Researcher: Which surface of the target does this nanobody cover?

Modeller: A patch of helix, strand and both chain ends on a nucleotidyltransferase domain-containing protein from Clostridia. All structures and outcomes here are computed predictions, not measurements.

Researcher: The target sequence is: MKSNVEYELDFDLREEIREIKNLISKHIINSEVYLFGSVSKGQYSKNSDIDILVLIDDEKSLRELRNLRHFLEDEIECLRLNREVDIKLYTKNRFLDISSHPSFEQAILKDLVDIRSW

The starting binder is: EVQLVESGGGLVQPGGSLRLSCAASGFLFGFLDVIHWVRRAPGKGEELVARLQLANGATYYADSVKGRFTISADISKNTAYLQMNSLRVEDTAVYYCAKGEIWDSGDYSRGDLDHWGQGTLVTVSS

Predicted structure:
């Protein structure tokens, strides 16, 4: 993960990402929050989505995860951001398992930027 | 500022013990991180001493240190450790802490790891 991505982004975009991270961290204690996709790679346009990965400690069913993801999406929508936000939500163990095999999750591993300190 | 800071080095007699610390600042150790301890003895290249995968607790130790050194981490203190027991003169080196990711190939060169500390000197001498 590259440590300087935060300061390479446009200011408004960086501030939107910080707002998203703060909201997620407020609602989910001990979550790990990552930026990925075109924005994390510096390969974004004005209309690019903000892609966020959230990893949580608690074991939850797929239904519970879906409900939590929808809750977060609803809360983020209240921020009135300029870009669409795409949330991927997993338990830590499930993400580790899926990403250990050829998958979308494996493909994004090297693009992840830990944004918890932004 | 993003950095790793090693501490706990010093002069110790053969057979002694030291505990090295590696404190992260400007970032948090995470589930997908892998902590490395690497040493450089005078006139020699870098040697991977120990590695810890935070996700599953998996460890690696160089043959030269197995049974004597233990790597660990305390995530609540954002700090990793290397406990060094039964020290020998050949353990004399500058010890570096470095962070990589679980998907790395196990390569510990400076170009392949995210963050490196400045090092702490361990001297084992009678």
């Amino acid at each position: 993960m590259k440590s300087n991505v935060e300061y390479e982004l446009d200011f408004d975009l960086r501030e939107e990402i910080r707002e998203i991270k703060n909201l997620i961290s407020k609602h989910i204690i001990n979550s790990e929050v990552y930026l990925f996709g075109s924005v994390s790679k510096g390969q974004y346009s004005k209309n690019s989505d903000i892609d966020i990965l959230v990893l949580i400690d608690d074991e939850k069913s797929l239904r519970e995860l879906r409900n939590l993801r929808h809750f977060l999406e609803d809360e983020i929508e209240c921020l009135r951001l300029n870009r669409e936000v795409d949330i991927k939500l997993y338990t830590k163990n499930r993400f580790l398992d899926i990403s250990s095999h050829p998958s979308f999750e494996q493909a994004i591993l090297k693009d992840l930027v830990d944004i918890r300190s932004w | 500022e993003v950095q790793l800071v090693e501490s706990g080095g010093g002069l110790v007699q053969p057979g002694g013990s030291l505990r090295l610390s590696c404190a992260a600042s400007g970032f948090l150790f995470g589930f997908l991180d892998v902590i490395h301890w690497v040493r450089r003895a005078p006139g020699k290249g870098e040697e991977l001493v120990a590695r810890l995968q935070l996700a599953n607790g998996a460890t690696y130790y160089a043959d030269s240190v197995k049974g004597r050194f233990t790597i660990s981490a305390d995530i609540s203190k954002n700090t990793a450790y290397l406990q060094m027991n039964s020290l020998r003169v050949e353990d004399t080196a500058v010890y570096y802490c470095a962070k990589g990711e679980i998907w790395d190939s196990g390569d510990y060169s400076r170009g392949d790891l995210d963050h490196w500390g400045q090092g702490t000197l361990v001297t084992v001498s009678s």

Where do they meet?

Modeller: In the binder's CDR1 loop, L28 and F29 make backbone hydrogen bonds to target R116, and L28 also leans on it. Binder F31 makes a backbone hydrogen bond to target E32 and rests against K92 and L96. Binder A55 in CDR2 meets target L96, while W103 and D114 in CDR3 meet target L109 and M1, respectively. This design is our initial template, the running best against which each candidate is built and judged.

Researcher: Does changing the binder by K99R+G106D weaken or strengthen its grip?

Modeller: It weakens the predicted grip. In CDR3, K99 grazes target M1, whereas R99 has no lasting contact, and position 106 has none either way. Binder L32 gains packing against target Y34, L55 and F95, but binder D114 leaves M1. Neither change can be blamed alone.

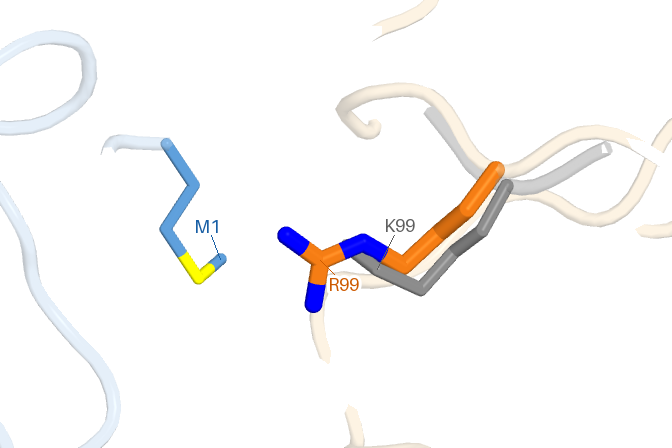
K99R beside target M1, with the old side chain gray, the new one orange and the target blue. In every panel, a dashed line is a polar contact in that particular model; the text counts only contacts that most of the models share.

Researcher: Characterise the outcome of F31Y+D33G.

Modeller: Impaired binding is predicted. Y31 keeps the phenylalanine's contacts and adds a hydrogen bond to target N93, while CDR1 position 33 has no stable contact before or after. Binder D114 again loses target M1. Glycine may loosen the loop, but its effect cannot be separated from the tyrosine's.

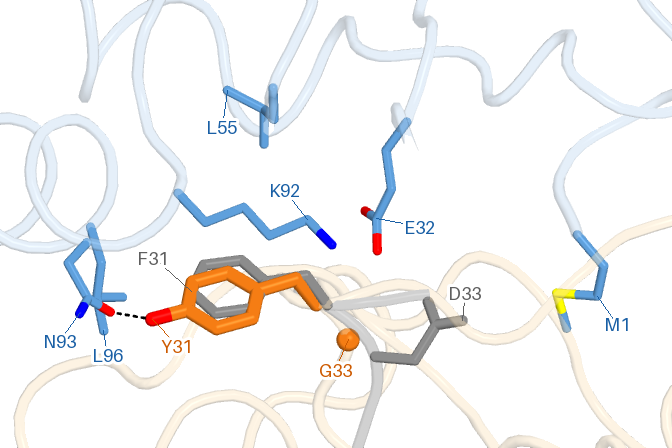
F31Y+D33G with target E32, K92, N93 and L96.

Researcher: Does F27S+W103V make it bind better?

Modeller: No, it is expected to bind far worse. In the template, F27 in CDR1 brushes target S117 and W103 lies against target L109. With both rings gone, the binder cannot be placed reliably, so there are no new contacts to interpret.

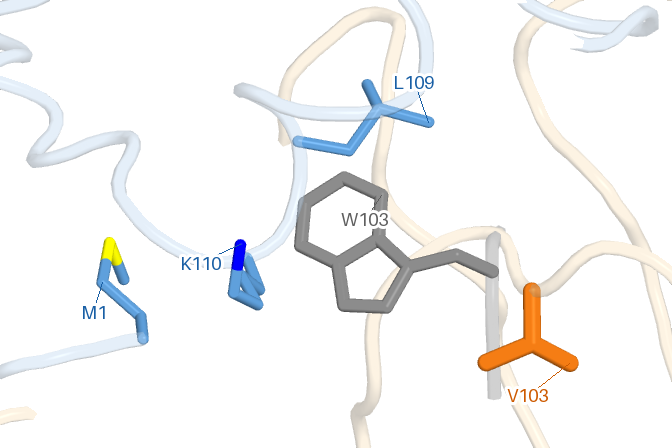
W103V with target M1, L109 and K110.

Researcher: Does F29N enhance binding?

Modeller: No, it sharply reduces predicted binding, leaving no trustworthy bound arrangement. F29 bonds to target R116 through the backbone, which asparagine could also do. I infer that the ring matters in another way, perhaps by shaping CDR1.

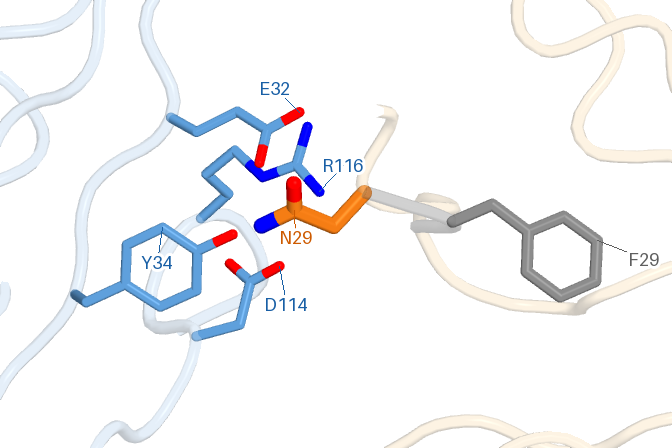
F29N laid onto the template's pose, with target E32, Y34, D114 and R116.

Researcher: Is the grip weaker or stronger with F27T+F31Q?

Modeller: Far weaker, as modelled. These polar side chains replace the ring near target S117 and the ring against target K92 and L96. The candidate's placement is uncertain, and either loss could be responsible.

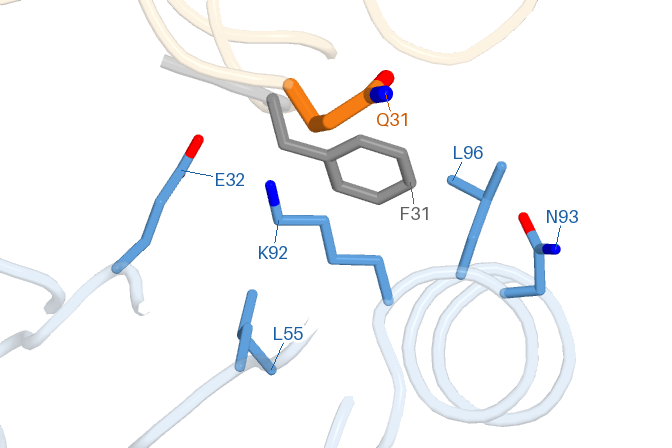
F31Q laid onto the template's pose, with target E32, K92, N93 and L96.

Researcher: How would you describe binding with W103Y?

Modeller: Essentially unchanged in the prediction. Tyrosine keeps the contact with target L109 and also reaches L96, S99 and S100, while binder L32 picks up target F95. Another aromatic seems acceptable here, but the extra contacts bring no clear advantage, so the template keeps W103.

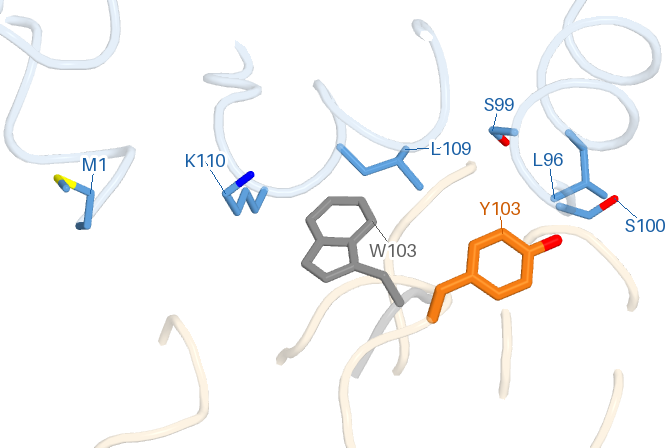
W103Y with target L96, S99, S100 and L109.

Researcher: Is K99Y a better binder?

Modeller: No, computed binding drops steeply. Tyrosine trades lysine's glancing contact with target M1 for packing against target K2, and binder D114 loses M1. That small exchange does not readily explain so large a drop.

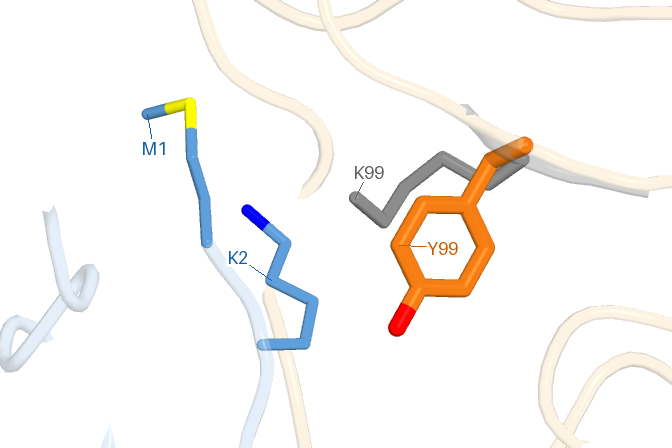
K99Y with target M1 and K2.

Researcher: Does the F31D candidate enhance binding?

Modeller: No, it greatly reduces predicted binding, and no dependable pose emerges. F31 rests on target K92 and L96. A short, charged aspartate is probably a poor substitute against leucine and the hydrocarbon stretch of lysine, despite lysine's opposite charge.

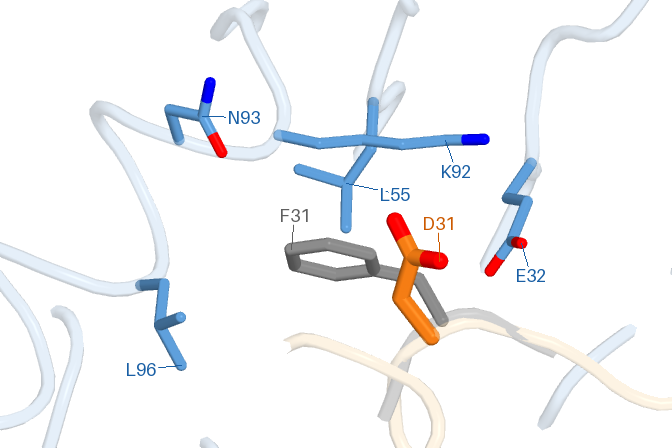
F31D laid onto the template's pose, with target E32, K92, N93 and L96.

Researcher: Does L28W loosen or tighten the hold?

Modeller: It loosens the modelled hold. Tryptophan keeps both the backbone hydrogen bond and the packing that leucine has with target R116, so the contacts leave this loss unexplained.

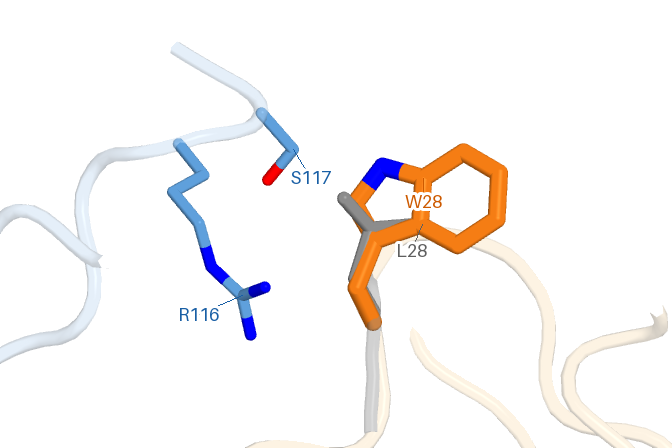
L28W with target R116 and S117.

Researcher: Characterise the effect of F27N.

Modeller: Severely impaired binding is predicted, with no credible placement on the target. F27 only skims target S117, yet replacing it alone is very costly. Its ring may support the CDR1 fold in a way that a small polar side chain cannot, which also fits the candidates containing F27S and F27T.

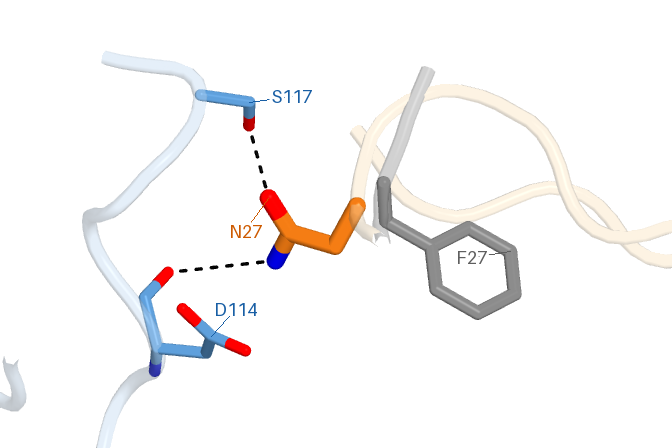
F27N with target D114 and S117.

Researcher: Does F29Q help it bind?

Modeller: No, predicted binding is much worse. The pose is too uncertain to say whether the backbone bond to target R116 survives. Glutamine is longer than asparagine but fares similarly, suggesting that extra reach cannot replace the ring.

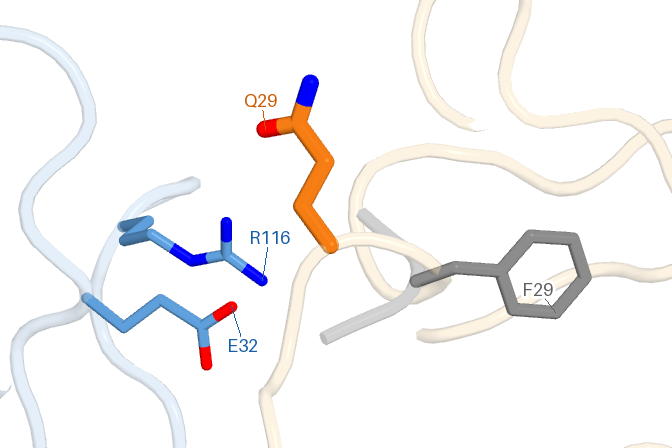
F29Q laid onto the template's pose, with target E32 and R116.

Researcher: Is binding enhanced by K99I?

Modeller: No, it is expected to fall heavily, and the binder has no reliable pose. Lysine's faint contact with target M1 hardly accounts for that. Since tyrosine and the pair containing arginine also lose ground, lysine may particularly suit the base of CDR3.

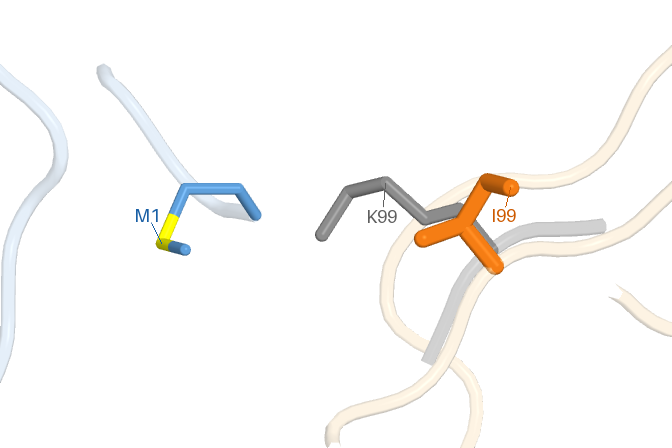
K99I with target M1.

Researcher: Does E101V weaken or strengthen the grip?

Modeller: It strengthens the predicted grip. This CDR3 position goes from grazing target M1 to grazing target L109. Binder L32 settles against target Y34, L55 and F95, while binder W103 loses L109 and binder D114 loses M1. Replacing a charge with a small nonpolar group may suit this hydrophobic surface. The L32 contacts alone are no guarantee, since they also appear with K99R+G106D. E101V joins the template.

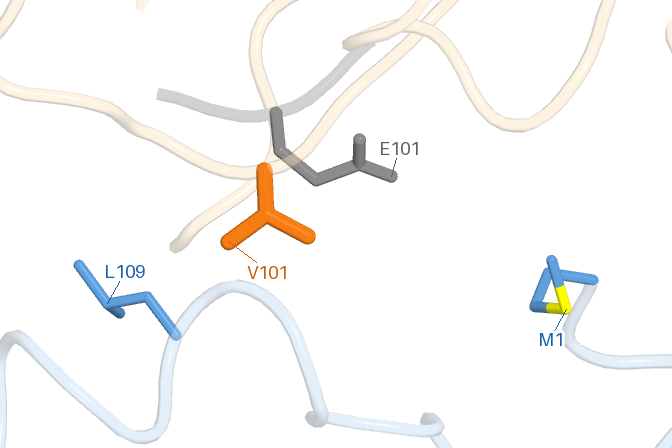
E101V with target M1 and L109.

Researcher: What is the outcome of L28Y+F29Y on that template?

Modeller: Improved binding, as computed. Both positions keep their backbone bonds to target R116. Y28 adds another to target D114 and lies against S117 as well as R116. Binder G26 gains a backbone bond to target S117, and binder I102 and W103 gain packing against target L96, though binder L32 loses target Y34. CDR1 seems to fit the target's tail more closely, but neither tyrosine can take sole credit. Both are carried forward.

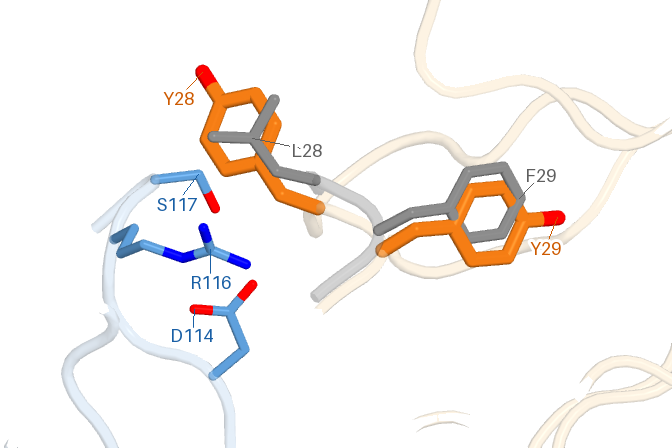
L28Y+F29Y with target D114, R116 and S117.

Researcher: Does adding D112S make it bind better?

Modeller: Yes, predicted binding goes up. Neither aspartate nor serine at this CDR3 position holds a contact with the target, but binder F27 now rests against target D114. The benefit is presumably indirect, through loop shape or reduced negative charge. The template takes D112S.

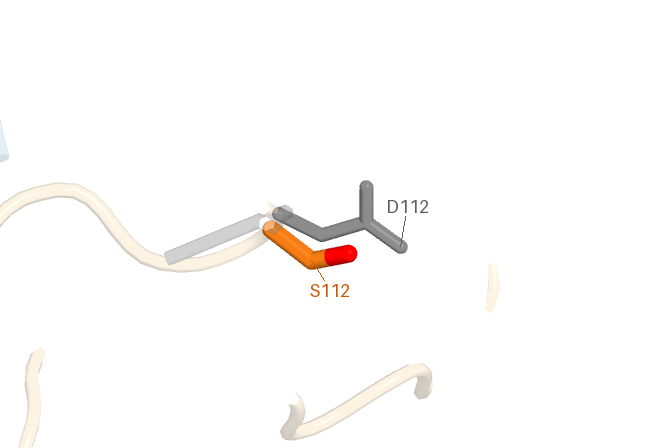
D112S, with no target residue close enough to be drawn.

Researcher: Does I102L+W103N enhance binding?

Modeller: No, it strongly reduces modelled binding. In the current template, I102 sits against target L96 and L109, while W103 covers target L96, S99 and S100 and hydrogen-bonds to S99 and the L96 backbone. L102 keeps only L96, and N103 instead touches L109 and bonds to the S99 backbone. Binder L32 regains target Y34, but binder F27 and Y28 lose their contacts with target D114. Poorer coverage of the helix is a plausible cause, though the two changes are entangled.

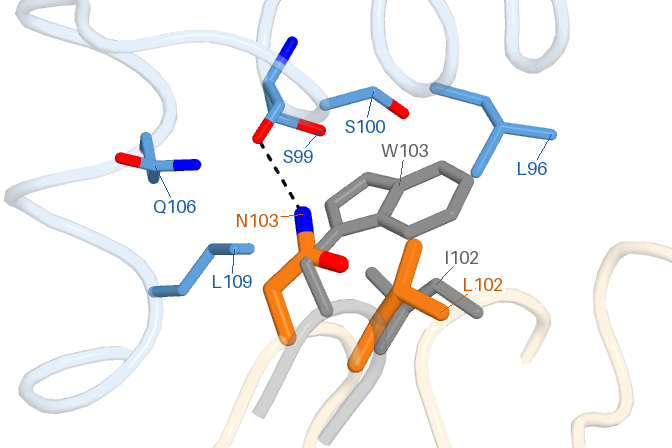
I102L+W103N with target L96, S99, S100, Q106 and L109.

Researcher: Does W103I alone weaken or strengthen the hold?

Modeller: It greatly weakens the predicted hold. Isoleucine keeps none of tryptophan's contacts with target L96, S99 and S100, and binder F27 loses target D114. Being hydrophobic is apparently insufficient. A broad ring that can donate a hydrogen bond seems preferable, consistent with the earlier tolerance of tyrosine.

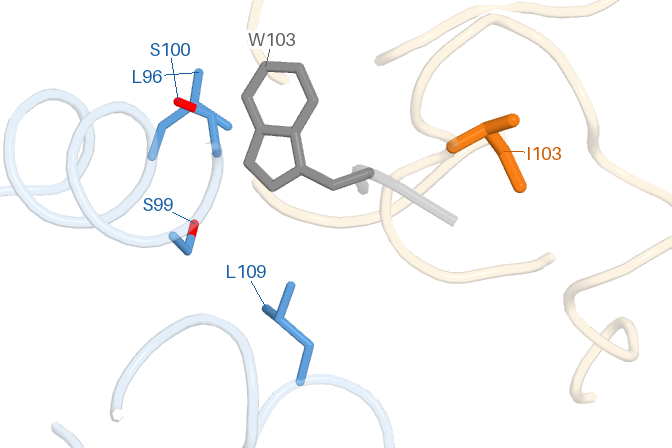
W103I with target L96, S99, S100 and L109.

Researcher: Which candidate is best overall?

Modeller: The one carrying L28Y+F29Y+E101V+D112S. Its predicted binding is far better than the starting design's, and its interface is modelled with confidence. Its sequence is: EVQLVESGGGLVQPGGSLRLSCAASGFYYGFLDVIHWVRRAPGKGEELVARLQLANGATYYADSVKGRFTISADISKNTAYLQMNSLRVEDTAVYYCAKGVIWDSGDYSRGSLDHWGQGTLVTVSS

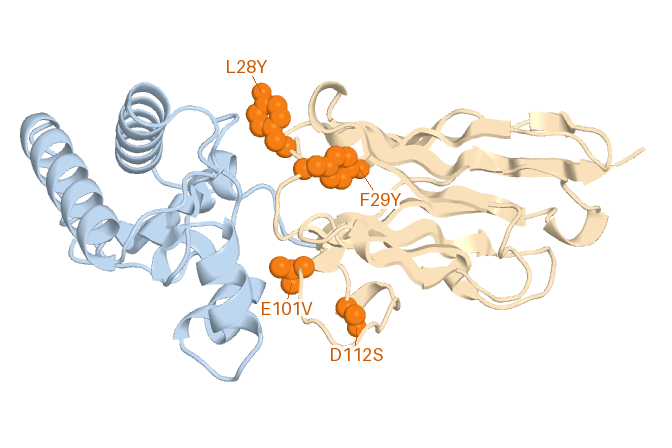
The whole final complex, with the target pale blue, the binder pale orange and the side chains that differ from the start as orange spheres.

Researcher: What does this target want from a binder?

Modeller: The predictions favor an aromatic CDR1 running along the target's tail, with backbone hydrogen bonds from binder G26, Y28 and Y29 to the stretch containing target D114, R116 and S117. They favor rings at binder positions 27, 29 and 31, with F31 against target K92 and L96, and the neighbouring binder L32 against target L55 and F95. In CDR3 they favor nonpolar V101 and I102 by target L109, a hydrogen-bonding aromatic at 103 over target L96, S99 and S100, lysine kept at 99, and serine over aspartate at 112.

They disfavor trading the CDR1 rings for nonaromatic polar or charged side chains, and they disfavor tryptophan at binder position 28 and a nonaromatic residue at 103. They also caution against treating a residue as expendable because it makes little contact, as binder F27 and K99 show.